# Shaping a nanobody against a DUF4180 domain-containing protein

The target, a DUF4180 domain-containing protein: MPDVVRTRHGATVLMCAEDGPPITDEQSAVDLIGTLWGQDVRWLVLPVARLSEDFLVLRTRVAGAVVQKFQQYGFAVAVVGDITEQVAASTALRDFVYESNRGRQLWFVADEAELDARLSAAA

The starting nanobody: QLQLVESGGGLVQAGGSMRLSCAASGSLDNVQMGWHRQAPGKQRELVAAILEGTGFYDDSVKGRFTISRDNTKNTVYLQMNSLKVEDTAVYYCARDEYTKGGKTYWGQGTQVTVSS

The site comprises two helical stretches of the target, Gln27 to Gly34 and Lys69 to Tyr73, and the loops after them, which carry Trp37, Gly38 and Phe75. Below, target residues are marked as such, and all others belong to the nanobody. Numbering is sequential along each chain.

All structures and effects described here are model-based predictions, untested by experiment. Each design is built on, and compared with, the best so far, called the working design.

## Asn30→Gly + Gly55→Pro + Phe56→Thr

Asn30 in CDR1 hydrogen-bonds to target Gln72. In CDR2, Gly55 makes no lasting contact, while Phe56 lies against target Asp31, Gly34 and Trp37. What happens when all three change?

Prediction: The design ranks far lower. Gly30 loses the hydrogen bond, neither Pro55 nor Thr56 engages the target, and framework Leu46 leaves target Trp37. The smaller residues probably cannot span the gap.

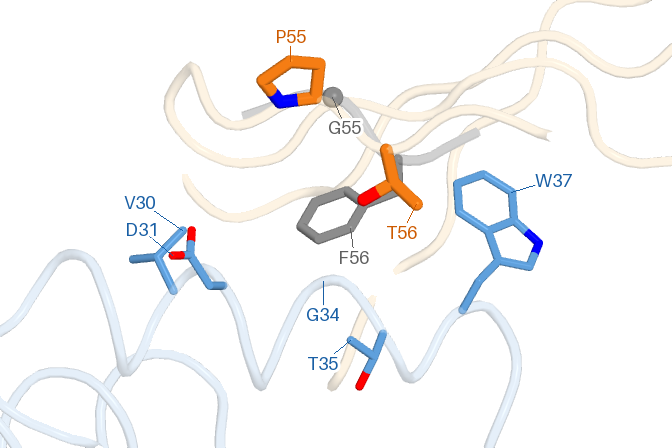
Phe56→Thr + Gly55→Pro near target Asp31, Gly34 and Trp37, with old side chains gray, new ones orange and target residues blue. Each close-up shows one of several predicted models, with close polar atoms joined by dashes; only those that persist from model to model count as bonds in the text.

## Asn30→Trp + Glu52→Ser + Tyr98→Met

Asn30 bonds to target Gln72, and Glu52 forms a salt bridge with target Lys69 and a hydrogen bond with target Tyr73. Tyr98 in CDR3 sits among target Ile33, Leu36, Tyr73 and Phe75. How do their replacements fare?

Prediction: They are expected to reduce affinity. Trp30 meets target Gln72 and Tyr73, but Ser52 keeps only target Val30, and Met98 only target Phe75. The lost charge pair and aromatic packing likely outweigh the gains.

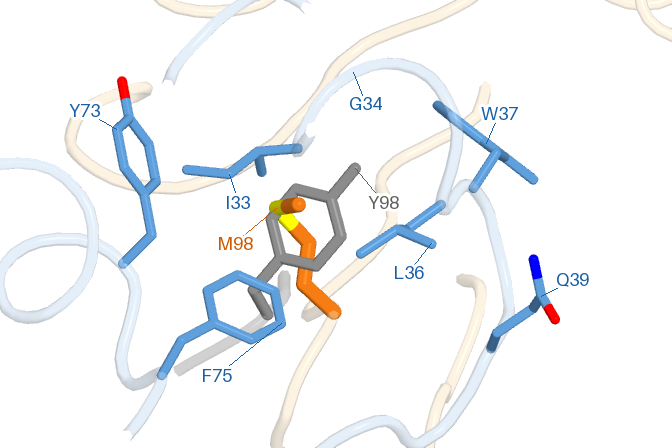
Tyr98→Met beside target Ile33, Leu36, Tyr73 and Phe75.

## Gln32→Tyr + Asp96→Gln

Gln32 in CDR1 touches target Gly34 and Trp37. Asp96 in CDR3 touches the same tryptophan and bonds to target Gly38's backbone. What do larger residues do here?

Prediction: This pair ranks much lower. Gln96 keeps the old contacts, but Tyr32 takes over Tyr98's hydrogen bond to target Ile33's backbone. The new ring seems to crowd Tyr98, which loses its packing against target Ile33 and Tyr73.

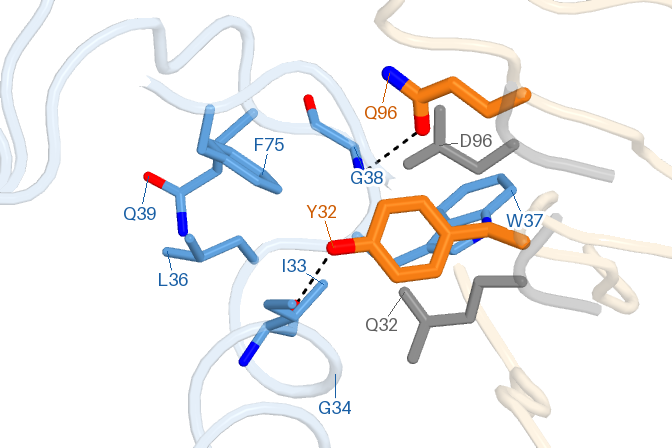
Gln32→Tyr + Asp96→Gln near target Ile33, Trp37 and Gly38.

## Phe56→Arg

Phe56 rests against target Asp31, Gly34 and Trp37. How does a long, positively charged side chain compare?

Prediction: It ranks higher, and Arg56 enters the working design. Arginine still covers target Gly34 and adds a hydrogen bond to its backbone. Glycine leaves the helix backbone accessible, which may suit a donor long enough to lie across it.

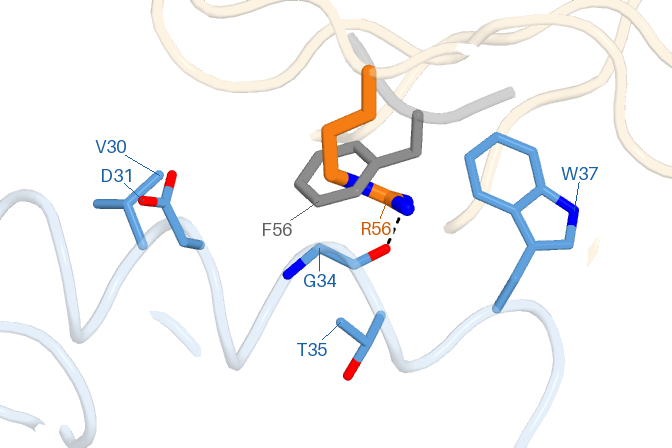
Phe56→Arg beside target Asp31, Gly34 and Thr35.

## Gln32→Met + Asp96→Asn + Tyr98→Phe

All three old residues hydrogen-bond to the target backbone: Gln32 at target Gly34, Asp96 at target Gly38, and Tyr98 now at target Ile33 and Leu36. What follows from similar shapes with less polarity?

Prediction: The mutations are expected to enhance affinity and are carried forward. Met32 and Phe98 give up their hydrogen bonds but keep their packing, Asn96 keeps its bond, and Thr104 gains one to target Trp37. Burying less polar groups against this hydrophobic surface probably costs less, though no mutation can be credited alone.

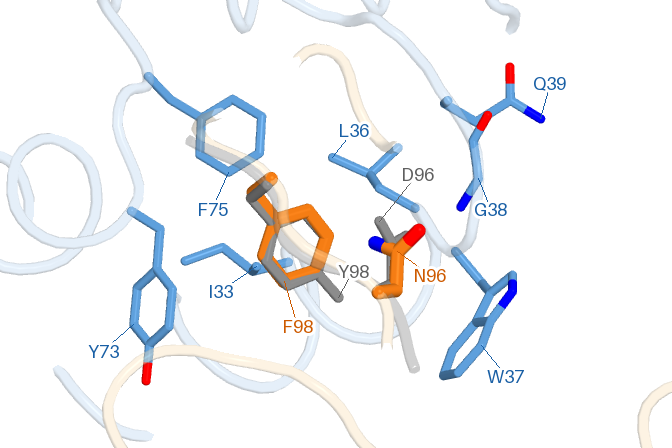
Tyr98→Phe + Asp96→Asn among target Trp37, Gly38, Tyr73 and Phe75.

## Met33→Asn + Ala49→Val + Asn96→Ile

Met33 grazes target Trp37, while Ala49 in CDR2 and Asn96 press against it. Asn96 also bonds to target Gly38. How does changing the tryptophan's surroundings play out?

Prediction: The result ranks lower. Val49 and Ile96 still touch the ring, and framework His36 bonds to it, but the hydrogen bonds from positions 96 and 104 disappear. Losing these anchors on the target loop is a plausible cause.

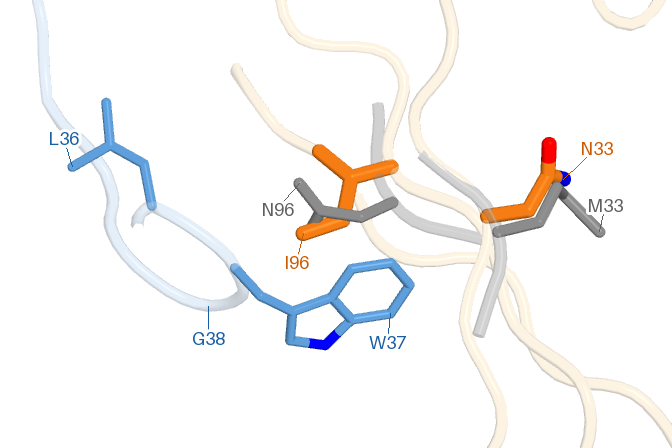
Asn96→Ile + Met33→Asn near target Leu36, Trp37 and Gly38.

## Val31→Ala + Gly53→Thr

Val31 only brushes target Tyr73, and Gly53 has no consistent partner. What comes of shrinking one and enlarging the other?

Prediction: The ranking is about the same, and the working design stays. Neither residue gains a contact, so both probably lie too far out for these mutations to matter.

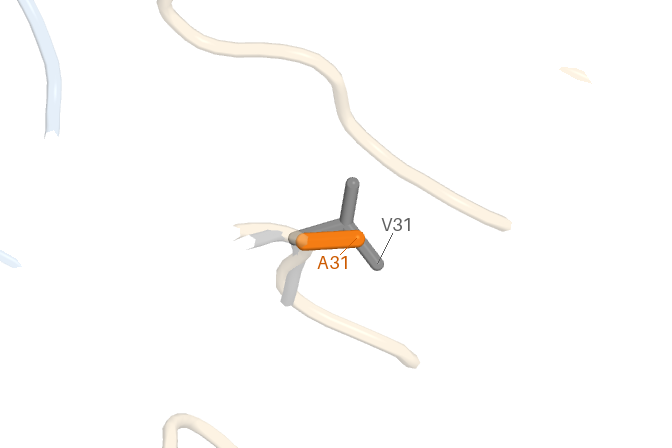
Val31→Ala, with no target residue near enough to draw.

## Thr54→Ser + Gly102→Asn

Thr54 in CDR2 hydrogen-bonds to target Gln27, and Gly102 in CDR3 skims target Gly38 and Gln39. What do serine and asparagine bring?

Prediction: They are expected to reduce affinity. Ser54 switches to target Asp31 and Asn102 bonds to target Gln39's backbone, while Asn96 and Thr104 lose their hydrogen bonds. A side chain at 102 may disturb how CDR3 sits.

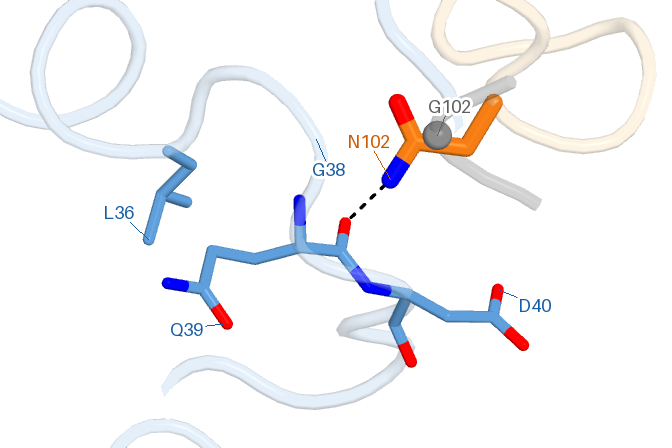
Gly102→Asn beside target Gly38, Gln39 and Asp40.

## Met32→Val + Ala49→Glu

Met32 lies against target Gly34 and Trp37, and Ala49 against the same tryptophan. How does this spot respond to a branched residue and an acid?

Prediction: The design ranks far lower. The nanobody shifts, Val32 keeps only target Trp37, and Glu49 makes little contact. His36 and Ala94 also leave the tryptophan. A charged group probably fits poorly where a methyl met the ring.

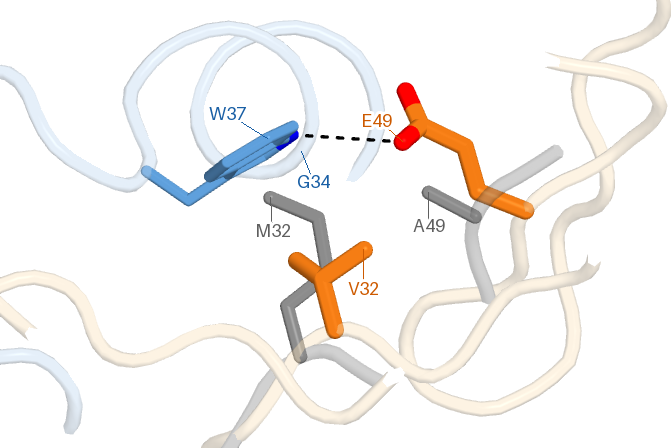
Met32→Val + Ala49→Glu near target Gly34 and Trp37.

## Val31→Lys + Arg56→Lys + Asn96→Asp

Val31 grazes target Tyr73, Arg56 now lies along target Gly34 and Thr35, and Asn96 holds target Trp37 and Gly38. What is the effect of two lysines and an aspartate?

Prediction: They are expected to reduce affinity greatly. Lys31 stays peripheral, Lys56 keeps only target Gly34, Asp96 disengages, and Thr104 loses its bond. Aspartate at 96 did make contact in the starting design, so its detachment likely depends on the surrounding residues.

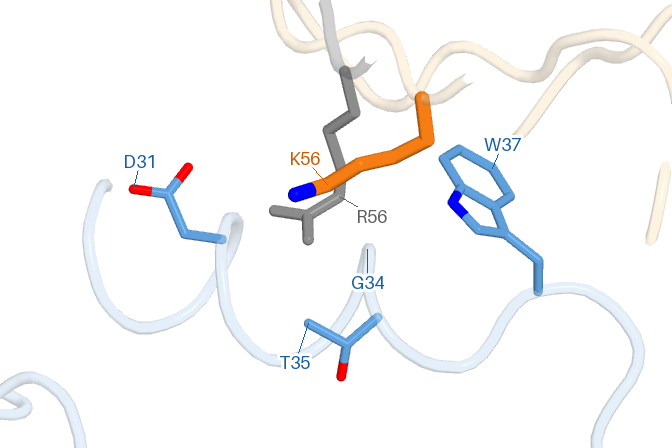
Arg56→Lys beside target Asp31, Gly34 and Thr35.

## Leu51→His + Arg56→Leu

Leu51 in CDR2 nestles among target Val30, Ile33 and Tyr73, while Arg56 covers target Gly34 and Thr35. What if the first becomes polar and the second hydrophobic?

Prediction: This design ranks much lower. It cannot be placed reliably on the target, so its contacts are unknown. Histidine may suit the hydrophobic patch poorly, but either mutation could be responsible.

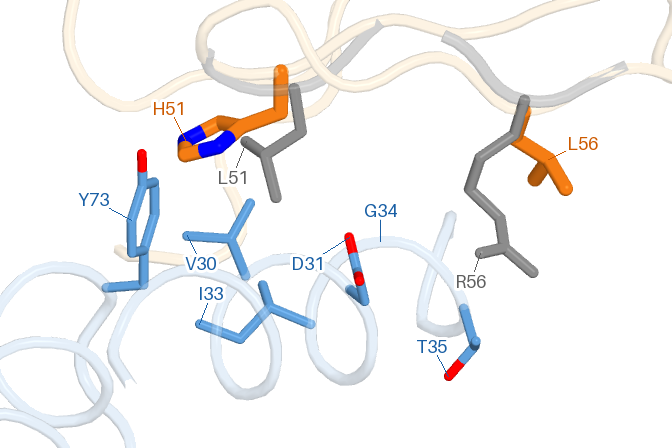
Leu51→His + Arg56→Leu, laid onto the earlier design's pose, near target Val30, Ile33, Gly34 and Tyr73.

## Arg56→Phe + Thr99→Leu

Arg56 contacts target Gly34 and Thr35, and Thr99 in CDR3 just reaches target Tyr73 and Gly74. How does restoring phenylalanine while adding leucine turn out?

Prediction: The pair ranks higher and joins the working design. Phe56 covers target Asp31 and Gly34, Leu99 settles against target Tyr73, and Glu52 adds packing with target Lys69. Since arginine earlier outranked phenylalanine, leucine's hydrophobic contact may explain the gain, but it is not tested alone.

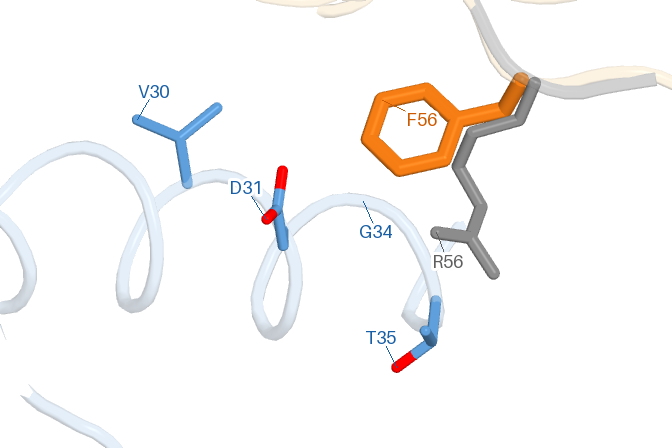
Arg56→Phe beside target Asp31, Gly34 and Thr35.

## Arg95→Pro + Phe98→Tyr + Gly101→Glu

Arg95 brushes target Trp37, Phe98 sits among target Ile33, Leu36, Tyr73 and Phe75, and Gly101 skims target Gly38 to Asp40. How does CDR3 take these mutations?

Prediction: A large reduction in affinity is expected. Pro95 remains marginal, Tyr98 and Glu101 find no stable partner, and Leu99 leaves target Tyr73. Tyrosine fitted at 98 earlier, which suggests that proline or glutamate reshapes the loop.

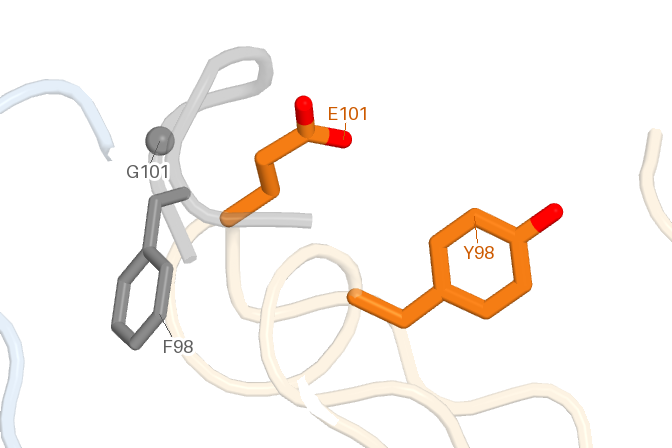
Phe98→Tyr + Gly101→Glu, with the old binder laid onto the new pose and no target residue near enough to draw.

## Val31→Gly + Phe56→Gly + Gly102→Gln

Val31 grazes target Tyr73, Phe56 covers target Asp31 and Gly34, and Gly102 skims target Gly38 and Gln39. What results from removing two side chains and adding one?

Prediction: The design ranks far lower. Gly31 stays marginal and Gly56 loses the helix. Gln102 reaches target Gln39 and Asp40, but the Asn96 and Thr104 hydrogen bonds break. Losses in both CDR2 and CDR3 probably add up.

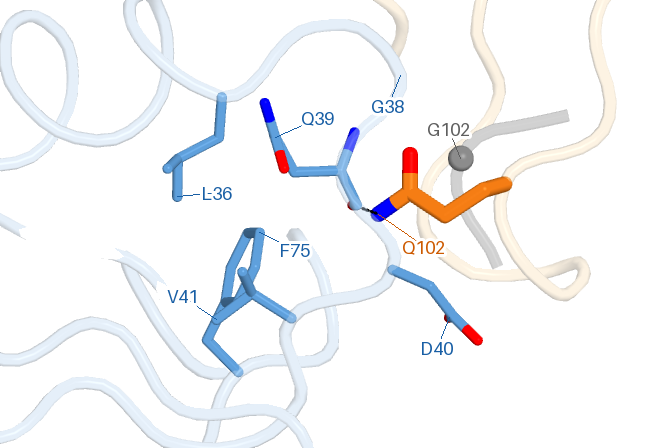
Gly102→Gln near target Gly38, Gln39 and Asp40.

## Ala49→Trp + Asn96→Ile + Gly102→Thr

Ala49 and Asn96 flank target Trp37, with Asn96 bonded to target Gly38, which Gly102 lightly touches. What does more bulk do?

Prediction: It is expected to reduce affinity sharply. Trp49 bonds to target Gly34's backbone, and Thr102 to target Gln39, Asp40 and Arg42. However, positions 96 and 104 lose their hydrogen bonds and Phe98 leaves target Leu36. The new contacts apparently cannot replace the original fit.

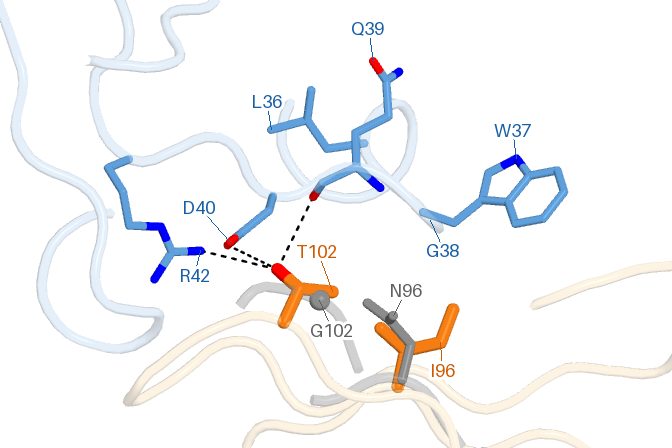
Gly102→Thr + Asn96→Ile beside target Trp37, Gly38, Asp40 and Arg42.

## Phe56→Gln

Phe56 lies over target Asp31 and Gly34. How does a flexible, neutral amide perform there?

Prediction: Glutamine ranks lower. It touches target Gly34 and bonds to target Asp31's backbone, while Glu52 loses its packing with target Lys69. A hydrogen bond alone seems insufficient, and the broader flat groups of phenylalanine and arginine may cover this surface better.

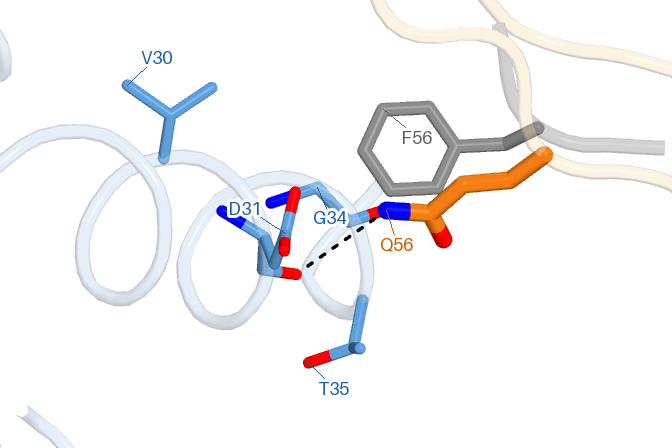
Phe56→Gln near target Val30, Asp31 and Gly34.

## Gly102→Ser + Thr104→Tyr

Gly102 skims target Gly38 and Gln39, and Thr104 both touches and hydrogen-bonds to target Trp37. What happens when each grows?

Prediction: The mutations are expected to reduce affinity. Ser102 bonds to target Gln39's backbone. Tyr104 keeps the tryptophan contacts and bonds to target Gly38's backbone, while Asn96 loses its own bond there. That exchange may be unfavorable, though the contacts do not settle the cause.

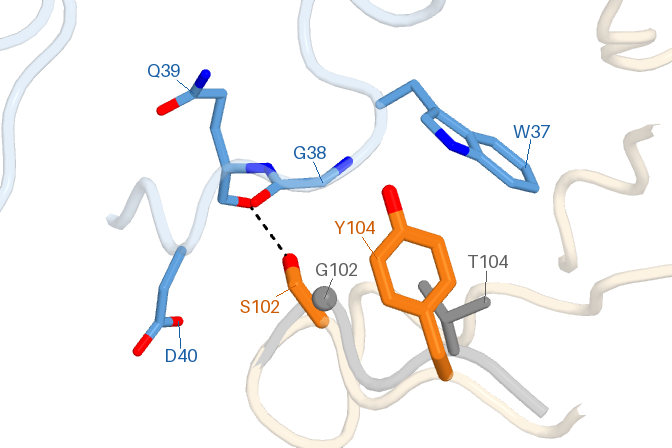
Thr104→Tyr + Gly102→Ser beside target Trp37, Gly38 and Gln39.

## Asn30→Gly + Thr54→Ser + Asn96→Gly

The old residues hydrogen-bond to target Gln72, Gln27 and Gly38, respectively. Where does trimming all three leave the design?

Prediction: It ranks much lower. Ser54 bonds to both target Gln27 and Asp31, but the glycines hardly reach the target. Losing both asparagine hydrogen bonds, perhaps along with some loop rigidity, is the likely cost.

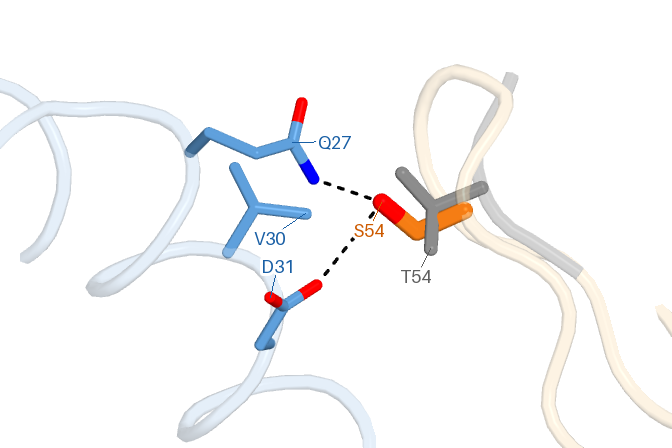
Thr54→Ser near target Gln27, Val30 and Asp31.

## Phe56→Val

Phe56 spans target Asp31 and Gly34. How does a smaller hydrophobic residue compare?

Prediction: Valine is expected to reduce affinity. It makes no lasting contact with the target, suggesting that hydrophobicity is of little use here without reach.

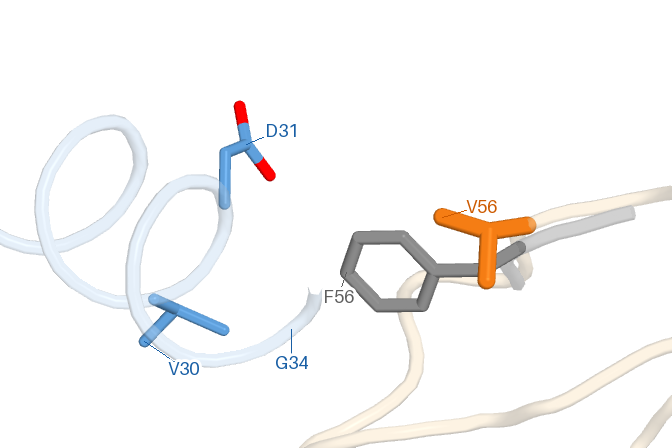
Phe56→Val beside target Val30, Asp31 and Gly34.

## Gln32→Met + Asp96→Asn + Tyr98→Phe + Thr99→Leu

The best design overall carries these four mutations, with position 56 back at phenylalanine. It ranks far higher than the start, and its interface is predicted with confidence.

Its sequence: QLQLVESGGGLVQAGGSMRLSCAASGSLDNVMMGWHRQAPGKQRELVAAILEGTGFYDDSVKGRFTISRDNTKNTVYLQMNSLKVEDTAVYYCARNEFLKGGKTYWGQGTQVTVSS

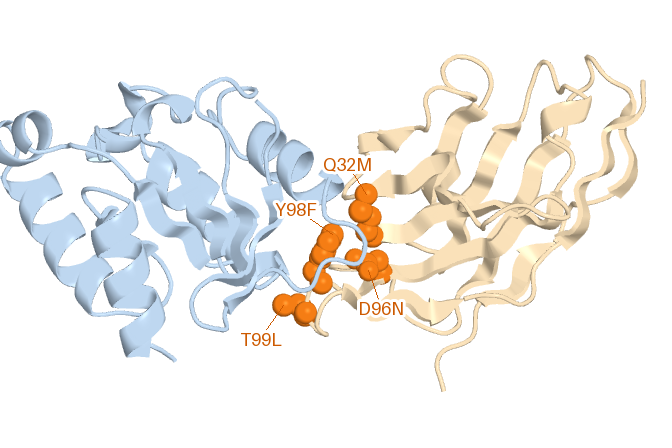
The whole final complex, with the target pale blue, the binder pale orange and side chains that differ from the start as orange spheres.

## What does this target want from a binder?

The predictions favor a close, uncharged lining around target Trp37, made of Met32, His36, small Ala49 and Ala94, Asn96 and Thr104. Asn96 hydrogen-bonds to target Gly38's backbone, and Thr104 to the tryptophan itself.

They also favor hydrophobic side chains on the patch around target Ile33, Tyr73 and Phe75, supplied by Leu51, Phe98 and Leu99. Position 56 does best with a large residue, phenylalanine or arginine, reaching over target Gly34. Polar contacts complete the interface: Asn30 with target Gln72, Glu52 with target Lys69 and Tyr73, and Thr54 with target Gln27.

The predictions argue against a short residue at 56, bulk or charge at 49, isoleucine or glycine at 96, and replacing Gly102. Only position 56 is tested by single mutations, so the other lessons rest on combinations. Throughout, extra hydrogen bonds tend not to help when they displace contacts at target Trp37 and Gly38.